The target is a transcriptional repressor from Chengkuizengella. Its binding site is a mostly helical surface with an adjoining loop, and it mixes charged side chains with small nonpolar patches.

Target sequence: MSSQLEHALKQLKTSGVRMTPQRHAILSFMLKTHTHPSVDDIFKALGDQFPNMSVATIYNNLKVFLEAGLVRELTFGDGASRFDANVDEHYHAICDDCGKIVDFHSPPLYQIEEIASEKTGFIVKHHRMEVHGTCQQCSEA

The starting design is a 65-residue minibinder: GRLTYELAKEAAEILRRRYADKNPEITVEQREDGELVVTVNGNLMLMDADFTFEEAMEFIRVYIQ

Computed backbone of the complex, before any changes:
Amino acid sequence: MSSQLEHALKQLKTSGVRMTPQRHAILSFMLKTHTHPSVDDIFKALGDQFPNMSVATIYNNLKVFLEAGLVRELTFGDGASRFDANVDEHYHAICDDCGKIVDFHSPPLYQIEEIASEKTGFIVKHHRMEVHGTCQQCSEA
Amino acid sequence: GRLTYELAKEAAEILRRRYADKNPEITVEQREDGELVVTVNGNLMLMDADFTFEEAMEFIRVYIQ
């Protein structure tokens, strides 16, 4: 939690996003929750802490997180959008001998984003990665 | 802003005193690059010189309650 939050905060800072208490609270809530809240769910959850915070303010902050790759938006029919801060926590292993693709779950490997930023000067937003090798079955043949 | 490590510590001390009945756990640390790491009841915040003293006060206050 703390490492994930710190990475997100630094990613926003690198993107030139000014941090406010409201934005920080929305981000922290999104990273802590195990649900897919709507804007109204967030409004109700944070209303005691920020009684004057509007639905519009929440949505504007979520758009900042969407653009930074920190959350994704989920839509279901005519219902309100829902949001998820767990945008991609799995990777793929590919067997070069037989083509088998195996999923493996890992927390995001944020160090590669830091290295890329240092080497290229990019403001890095996200990454994708897969590993290539020989699966156990092929290695035993 | 013009937030410094000393001003951030002052903001924390003012709020510890003002909200003593809540017994808030506030830490303020400065990293080697000058970044200020502030925690309030386990909530981590990053601050720097772009913040004002009043913004630091409000940032800390909202996590006391």

The binder's third strand lies against target E6, L9, K10 and H24, while its second helix covers the target loop from R18 to T20 and the helix beginning at P21. Salt bridges to target E6, K10, K13 and R18 complete the interface. All structures and binding effects described here come from computation rather than measurement, and may be mistaken. Each variant is built on the current lead, initially the starting design, and compared with it.

## Variant 1: L44Q, F59L

Binder L44 rests against target E6 and makes a backbone hydrogen bond to H24, while binder F59 covers target M19, T20, P21 and H24. With L44Q and F59L, the modelled interaction gets much weaker. The binder can no longer be placed reliably. Both edits reduce nonpolar surface at the interface, so either could be responsible.

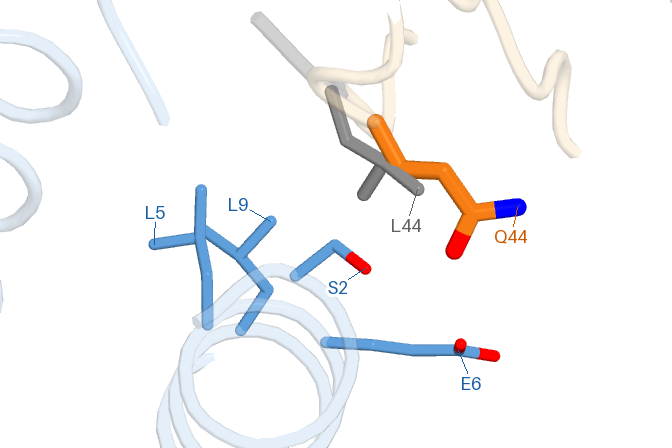
L44Q beside target S2, L5, E6 and L9, with the old side chain gray, the new one orange and target residues blue. These views use one predicted model apiece and draw its polar contacts as dashes; some don't hold up in repeat predictions, and the text doesn't count them.

## Variant 2: E35D, L44S, Y63F

E35D shortens the acid that pairs with target K10 and K13, and L44S shrinks the side chain against E6. Y63F removes the hydroxyl from a residue that touches and hydrogen bonds to target H24 and A25. The combination is computed to be highly unfavorable. No dependable binding geometry emerges, perhaps because packing and polar contacts suffer together.

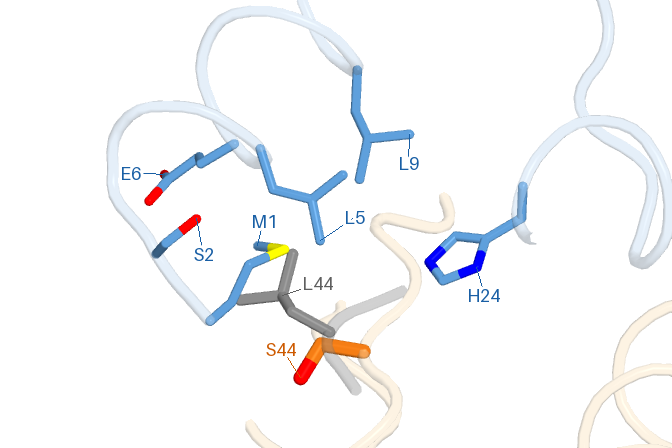
L44S among target residues including L5, E6, L9 and H24.

## Variant 3: R31P, E55F, F59L, Y63E

R31P and E55F replace the salt-bridge partners of target E6 and R18, while F59L and Y63E replace both aromatic rings touching H24. These edits are predicted to be very harmful, leaving the binder's position uncertain. Proline may distort the first strand, though the lost charges and rings are equally plausible causes.

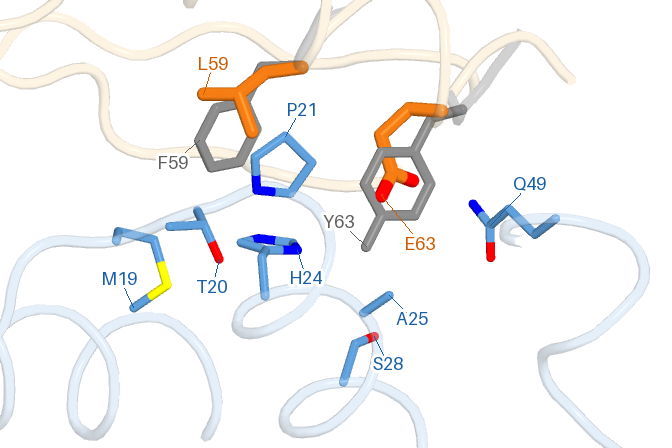
F59L and Y63E, laid onto the earlier design's pose, near target M19, P21, H24 and A25.

## Variant 4: K9R, N43T, F51Y

K9R alters a residue with no lasting target contact, while N43T and F51Y alter residues that only graze target S28 and M19, respectively. The modelled interaction gets stronger, and this variant becomes the current lead. Binder Y51 now hydrogen bonds to the backbone of target M19, whereas T43 just brushes H24 and R9 stays off the interface. Tyrosine keeps the ring and adds a hydroxyl suited to an exposed loop backbone, which is the likeliest explanation, although the edit is not tested alone.

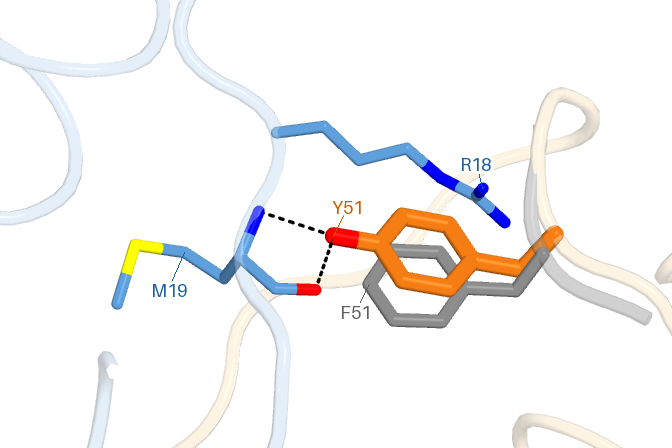
F51Y beside target R18 and M19.

## Variant 5: R31K, L44F, D48Q, F59Y

R31K and D48Q change the residues paired with target E6 and K13. L44F enlarges the side chain against E6, and F59Y adds a hydroxyl to the ring over M19 and P21. Together they are computed to be strongly unfavorable, and no credible complex forms. Even chemically similar replacements may crowd a closely fitted surface.

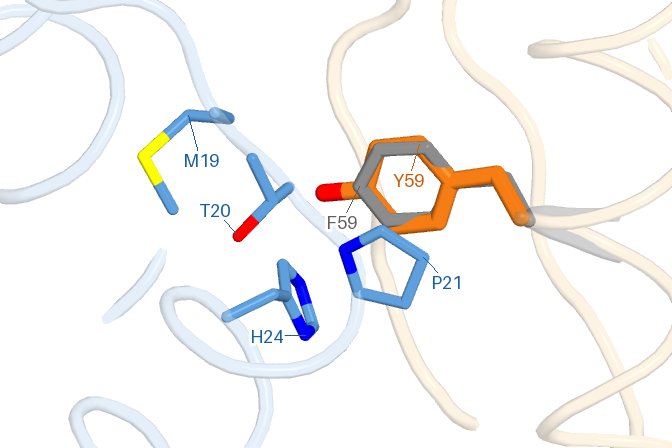
F59Y against target M19, T20, P21 and H24.

## Variant 6: E35D, L44P, E55Y

E35D, L44P and E55Y change the binder's contacts with target K10 and K13, with E6 and H24, and with R18, respectively. The set is predicted to be harmful. Binder P44 keeps the old contacts and adds target L5, but D35 reaches only K13, and Y55 trades the R18 salt bridge for a hydrogen bond to the M19 backbone. Binder D33 picks up target K10 while D48 loses K13. Poorer charge pairing overall may explain the decline.

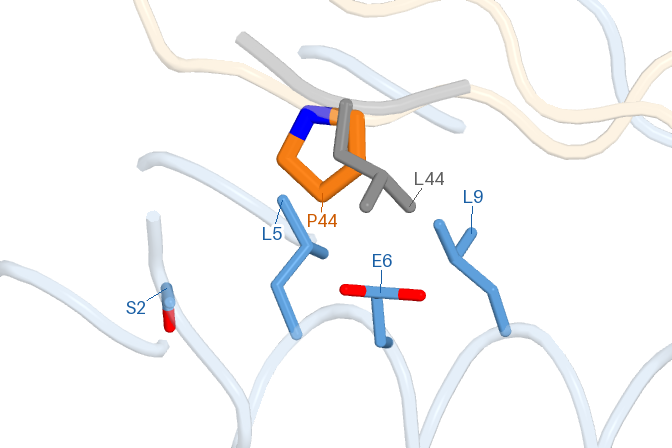
L44P near target S2, L5, E6 and L9.

## Variant 7: Q30E, Y51L

Q30E adds a charge outside the interface, and Y51L replaces the tyrosine bonded to the backbone of target M19. The modelled interaction weakens. Neither new residue holds a target contact, although binder D50 gains a salt bridge with target R18. This supports the inference that Y51 is useful, without excluding an effect of Q30E.

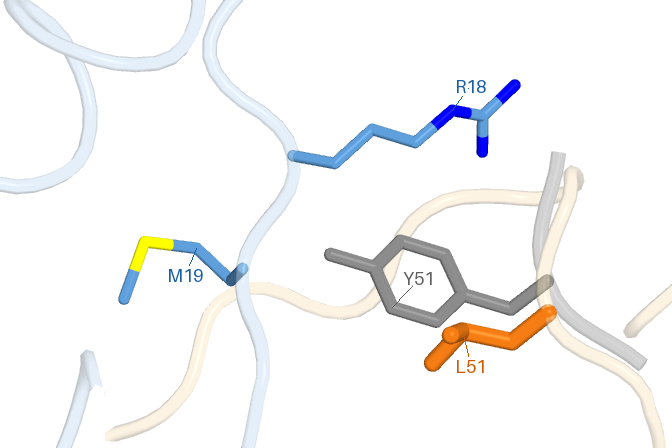
Y51L beside target R18 and M19.

## Variant 8: E35K, M45I, D48E, Y63M

E35K reverses the charge facing target K10 and K13, and D48E lengthens another partner of K13. M45I and Y63M change two residues lying against target H24. The result is computed to be very unfavorable, with no settled placement of the binder. Repulsion between lysines and loss of the tyrosine's hydrogen bonds are both reasonable suspects.

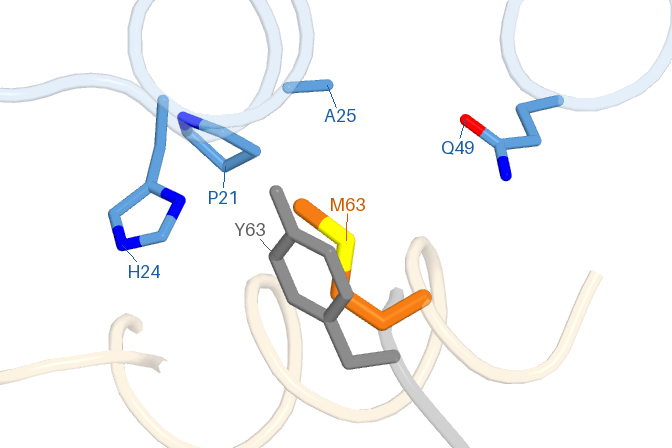
Y63M near target P21, H24, A25 and Q49.

## Variant 9: M47L, F53L

M47L in the third strand and F53L in the second helix change residues that make no sustained contact with the target. The pair is predicted to be helpful and is carried forward. Neither leucine engages the target, so the contacts do not explain the gain.

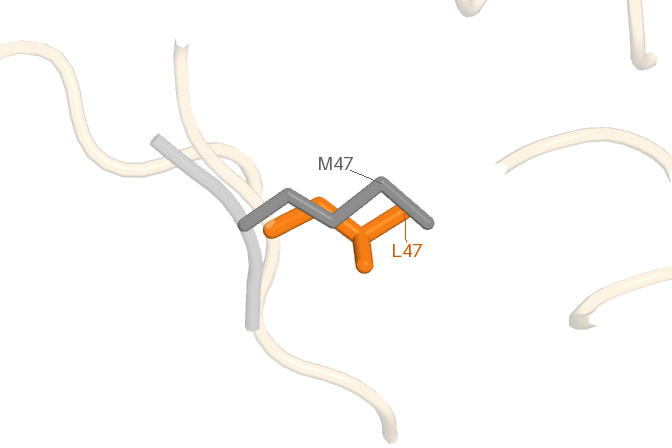
M47L, with no target residue close enough to be drawn.

## Variant 10: E35K, T43S, E55F, F59I

E35K and E55F remove the acids paired with target K13 and R18. T43S trims a residue that skims target L5, H24 and S28, and F59I replaces the ring spanning M19, T20, P21 and H24. The modelled interaction becomes far weaker, and the binding geometry is unresolved. Lost charge pairing may compound the poorer fit of a branched side chain where a flat ring lay.

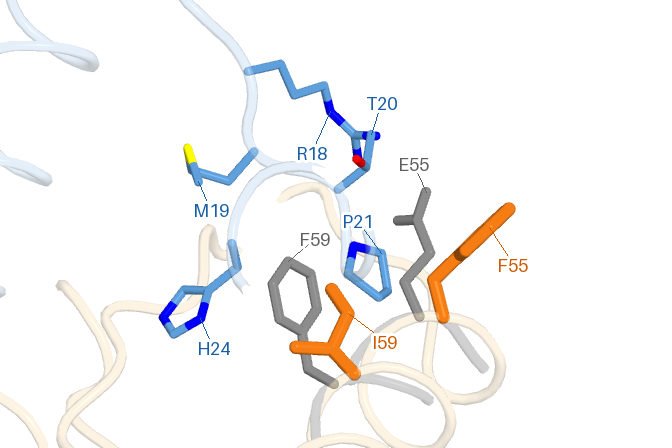
F59I and E55F, laid onto the earlier design's pose, near target R18, M19, P21 and H24.

## Variant 11: R31G, L44A

Binder R31 forms a salt bridge with target E6, and L44 leans on the same residue. Cutting both back, through R31G and L44A, is predicted to be very harmful. No reliable complex remains. The binder probably needs side-chain contact around E6, though glycine could also loosen its first strand.

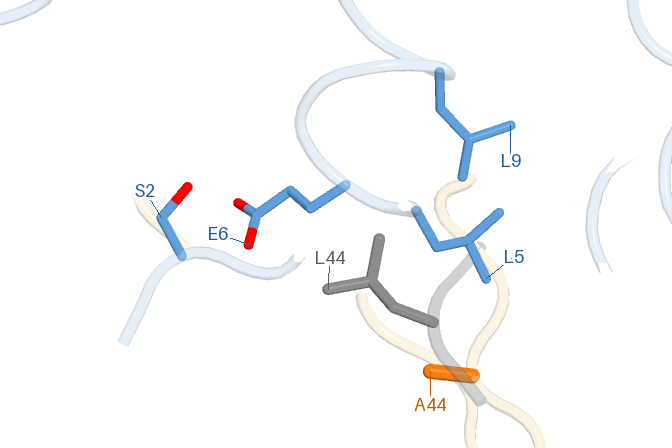
L44A beside target S2, L5, E6 and L9.

## Variant 12: N23D, T43Y, L44V, E58A

N23D lies outside the interface, and T43Y enlarges a residue in glancing contact with target L5, H24 and S28. L44V and E58A shorten the side chains against target E6 and P21. This variant is computed to be favorable and becomes the current lead.

Binder Y43 lies on target S28 and hydrogen bonds to K32, while V44 adds L5 to its E6 and H24 contacts. Binder A58 scarcely reaches P21. Elsewhere, binder L46 gains target E6, and Y63 exchanges its hydrogen bond to the A25 backbone for one to S28. Tyrosine's reach and valine's preference for strands may seat the third strand better, but their contributions cannot be separated.

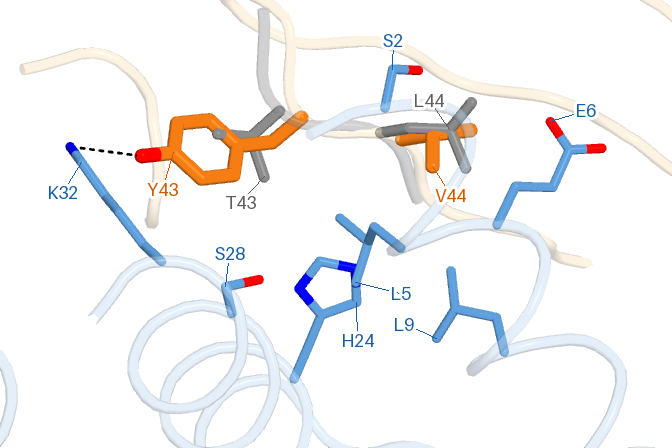
L44V and T43Y with target residues including L5, E6, H24, S28 and K32.

## Variant 13: V44A, E55Q, F59W

V44A reduces the side chain on target L5 and E6, E55Q neutralizes the partner of R18, and F59W enlarges the ring over M19 and P21. The modelled interaction weakens sharply, leaving no trustworthy arrangement of the two chains. Alanine may be too small and tryptophan too bulky, and the missing charge could add to either problem.

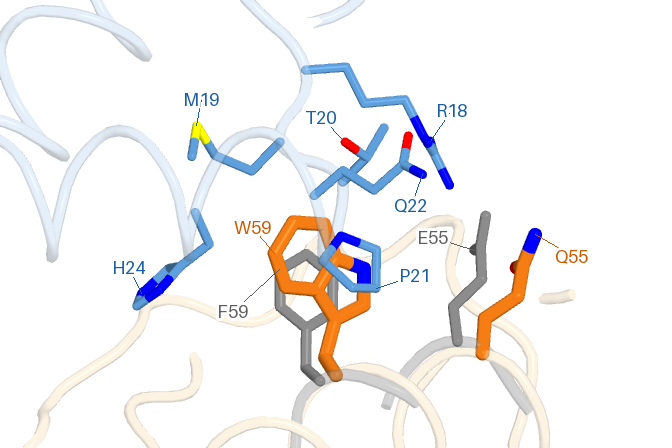
F59W and E55Q, laid onto the earlier design's pose, near target R18, M19, P21 and H24.

## Variant 14: R31E, D48G, F59E, Y63I

R31E puts an acid opposite target E6, and D48G removes one near K13. F59E replaces the ring over target M19 and P21, while Y63I replaces the tyrosine bonded to H24 and S28. These edits are computed to be severely unfavorable. The binder has no well-defined position, plausibly reflecting charge repulsion and the cost of burying a carboxylate.

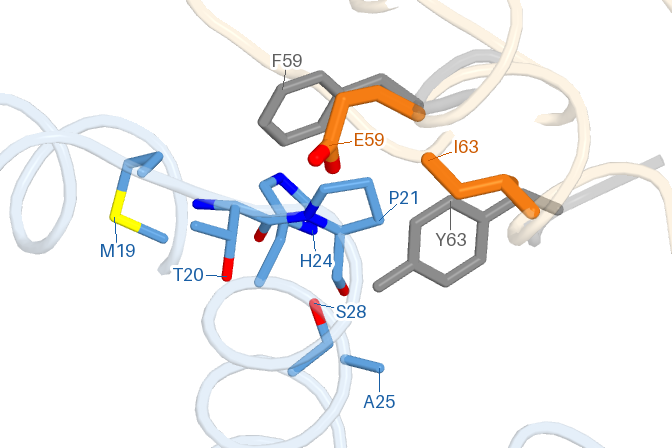
F59E and Y63I, laid onto the earlier design's pose, near target M19, P21, H24 and S28.

## Variant 15: R2N, R9E, Y43N, V44L

R2N and R9E change residues outside the interface. Y43N and V44L restore the starting residues at positions touching target S28 and K32, and L5, E6 and H24. The predicted effect is very harmful. Binder N43 still hydrogen bonds to target K32 but loses the packing against S28, and L44 loses L5. The contacts of binder L46 with E6 and Y63 with S28 also disappear. This suggests that close packing matters beyond the K32 bond alone, although the altered surface charge may contribute.

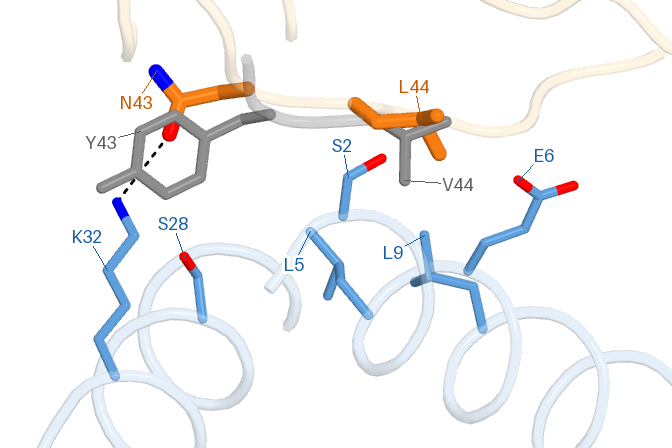
V44L and Y43N near target L5, E6, S28 and K32.

## Variant 16: Y5L, L15M

Y5L and L15M both fall in the binder's first helix, at positions without persistent target contact. The modelled interaction strengthens, and both edits join the current lead. The new residues also stay off the target, so any explanation, such as better packing within the binder, is conjecture.

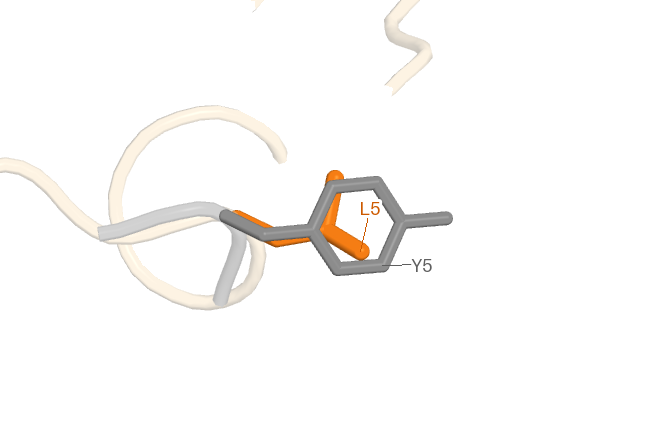
Y5L, with no target residue near enough to be shown.

## Variant 17: E35W, L46P, D48S, E55H

E35W and E55H replace the acids paired with target K10, K13 and R18. L46P changes the leucine lying across target E6, L9 and K10, and D48S a residue now only brushing K13. The variant is computed to be highly unfavorable and yields no convincing complex. Proline may disturb the third strand just as the surrounding salt bridges are removed.

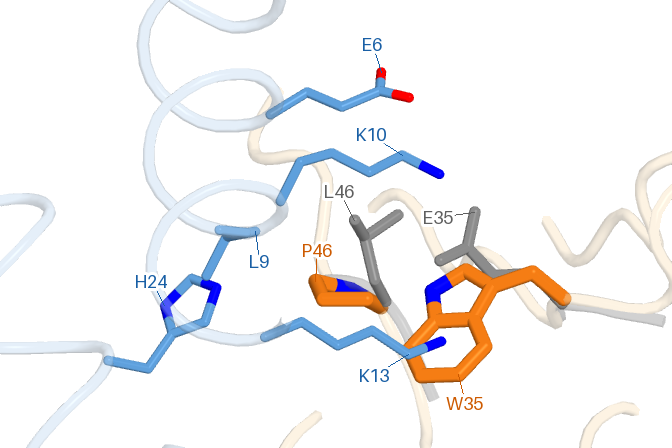
L46P and E35W, laid onto the earlier design's pose, near target E6, L9, K10 and K13.

## Variant 18: L46R, Y51I, F59I

L46R brings a positive charge to the contact with target E6, L9 and K10. Y51I and F59I remove the rings that together cover target R18 through P21. A much weaker modelled interaction follows, with the binder's placement in doubt. Arginine may be repelled by K10, and isoleucine probably cannot cover the loop as the rings do.

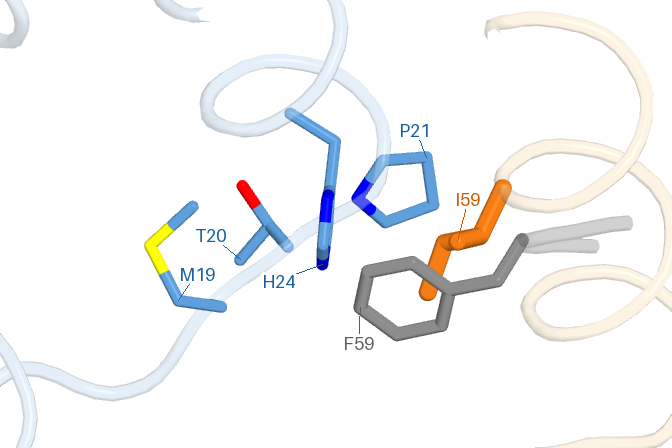
F59I against target M19, T20, P21 and H24.

## Variant 19: G42F, D50E

G42F adds bulk to a loop residue that grazes target S2, and D50E lengthens a residue with a backbone hydrogen bond to R18. The pair is predicted to be very harmful. Binder F42 gains no further contact, and E50 loses the hydrogen bond, staying only marginally in touch with R18. That loss may matter, as may strain in a loop whose shape suits glycine.

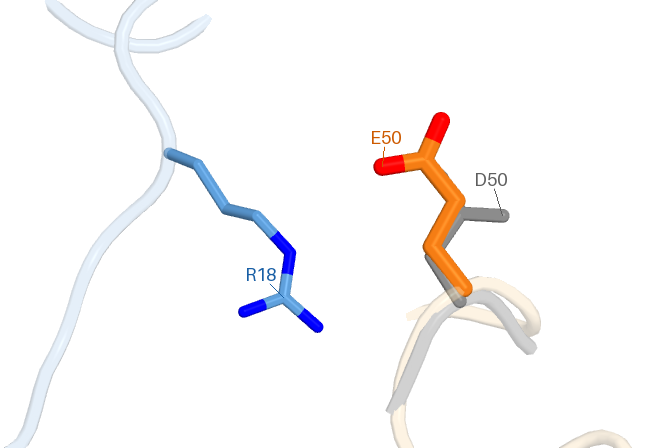
D50E beside target R18.

## The resulting design

The best design combines the edits of variants 4, 9, 12 and 16, and its modelled interaction is far stronger than that of the starting design.

Final sequence: GRLTLELAREAAEIMRRRYADKDPEITVEQREDGELVVTVNGYVMLLDADYTLEEAMAFIRVYIQ

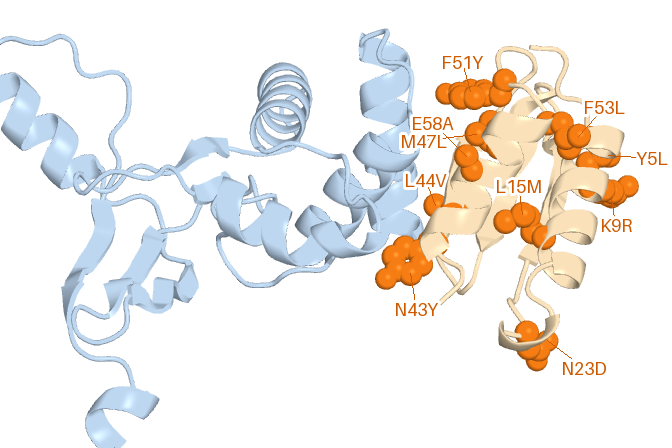
The final complex, with the target pale blue, the binder pale orange and side chains that differ from the start as orange spheres.

The predictions favor a binder whose third strand fits closely against the target helices. That means tyrosine at 43 for target L5, S28 and K32, compact valine at 44 for L5 and E6, methionine at 45 for H24, and leucine at 46 for E6, L9 and K10. On the second helix they favor phenylalanine at 59 over target M19 through P21, valine at 62 against P21 and F50, and tyrosine at 63 to hydrogen bond with H24 and S28. Binder D50 and Y51 hold the target loop at R18 and M19, while binder R31, E35 and E55 supply opposite charges for target E6, the K10 and K13 pair, and R18.

Because edits always come in groups, these preferences are inferences. The predictions argue against replacing the rings at 51, 59 or 63, placing a tiny, polar or bulky residue at 44, and removing or reversing the paired charges. They also favor leaving binder G42 and D50 intact, while allowing nonpolar substitutions outside the interface.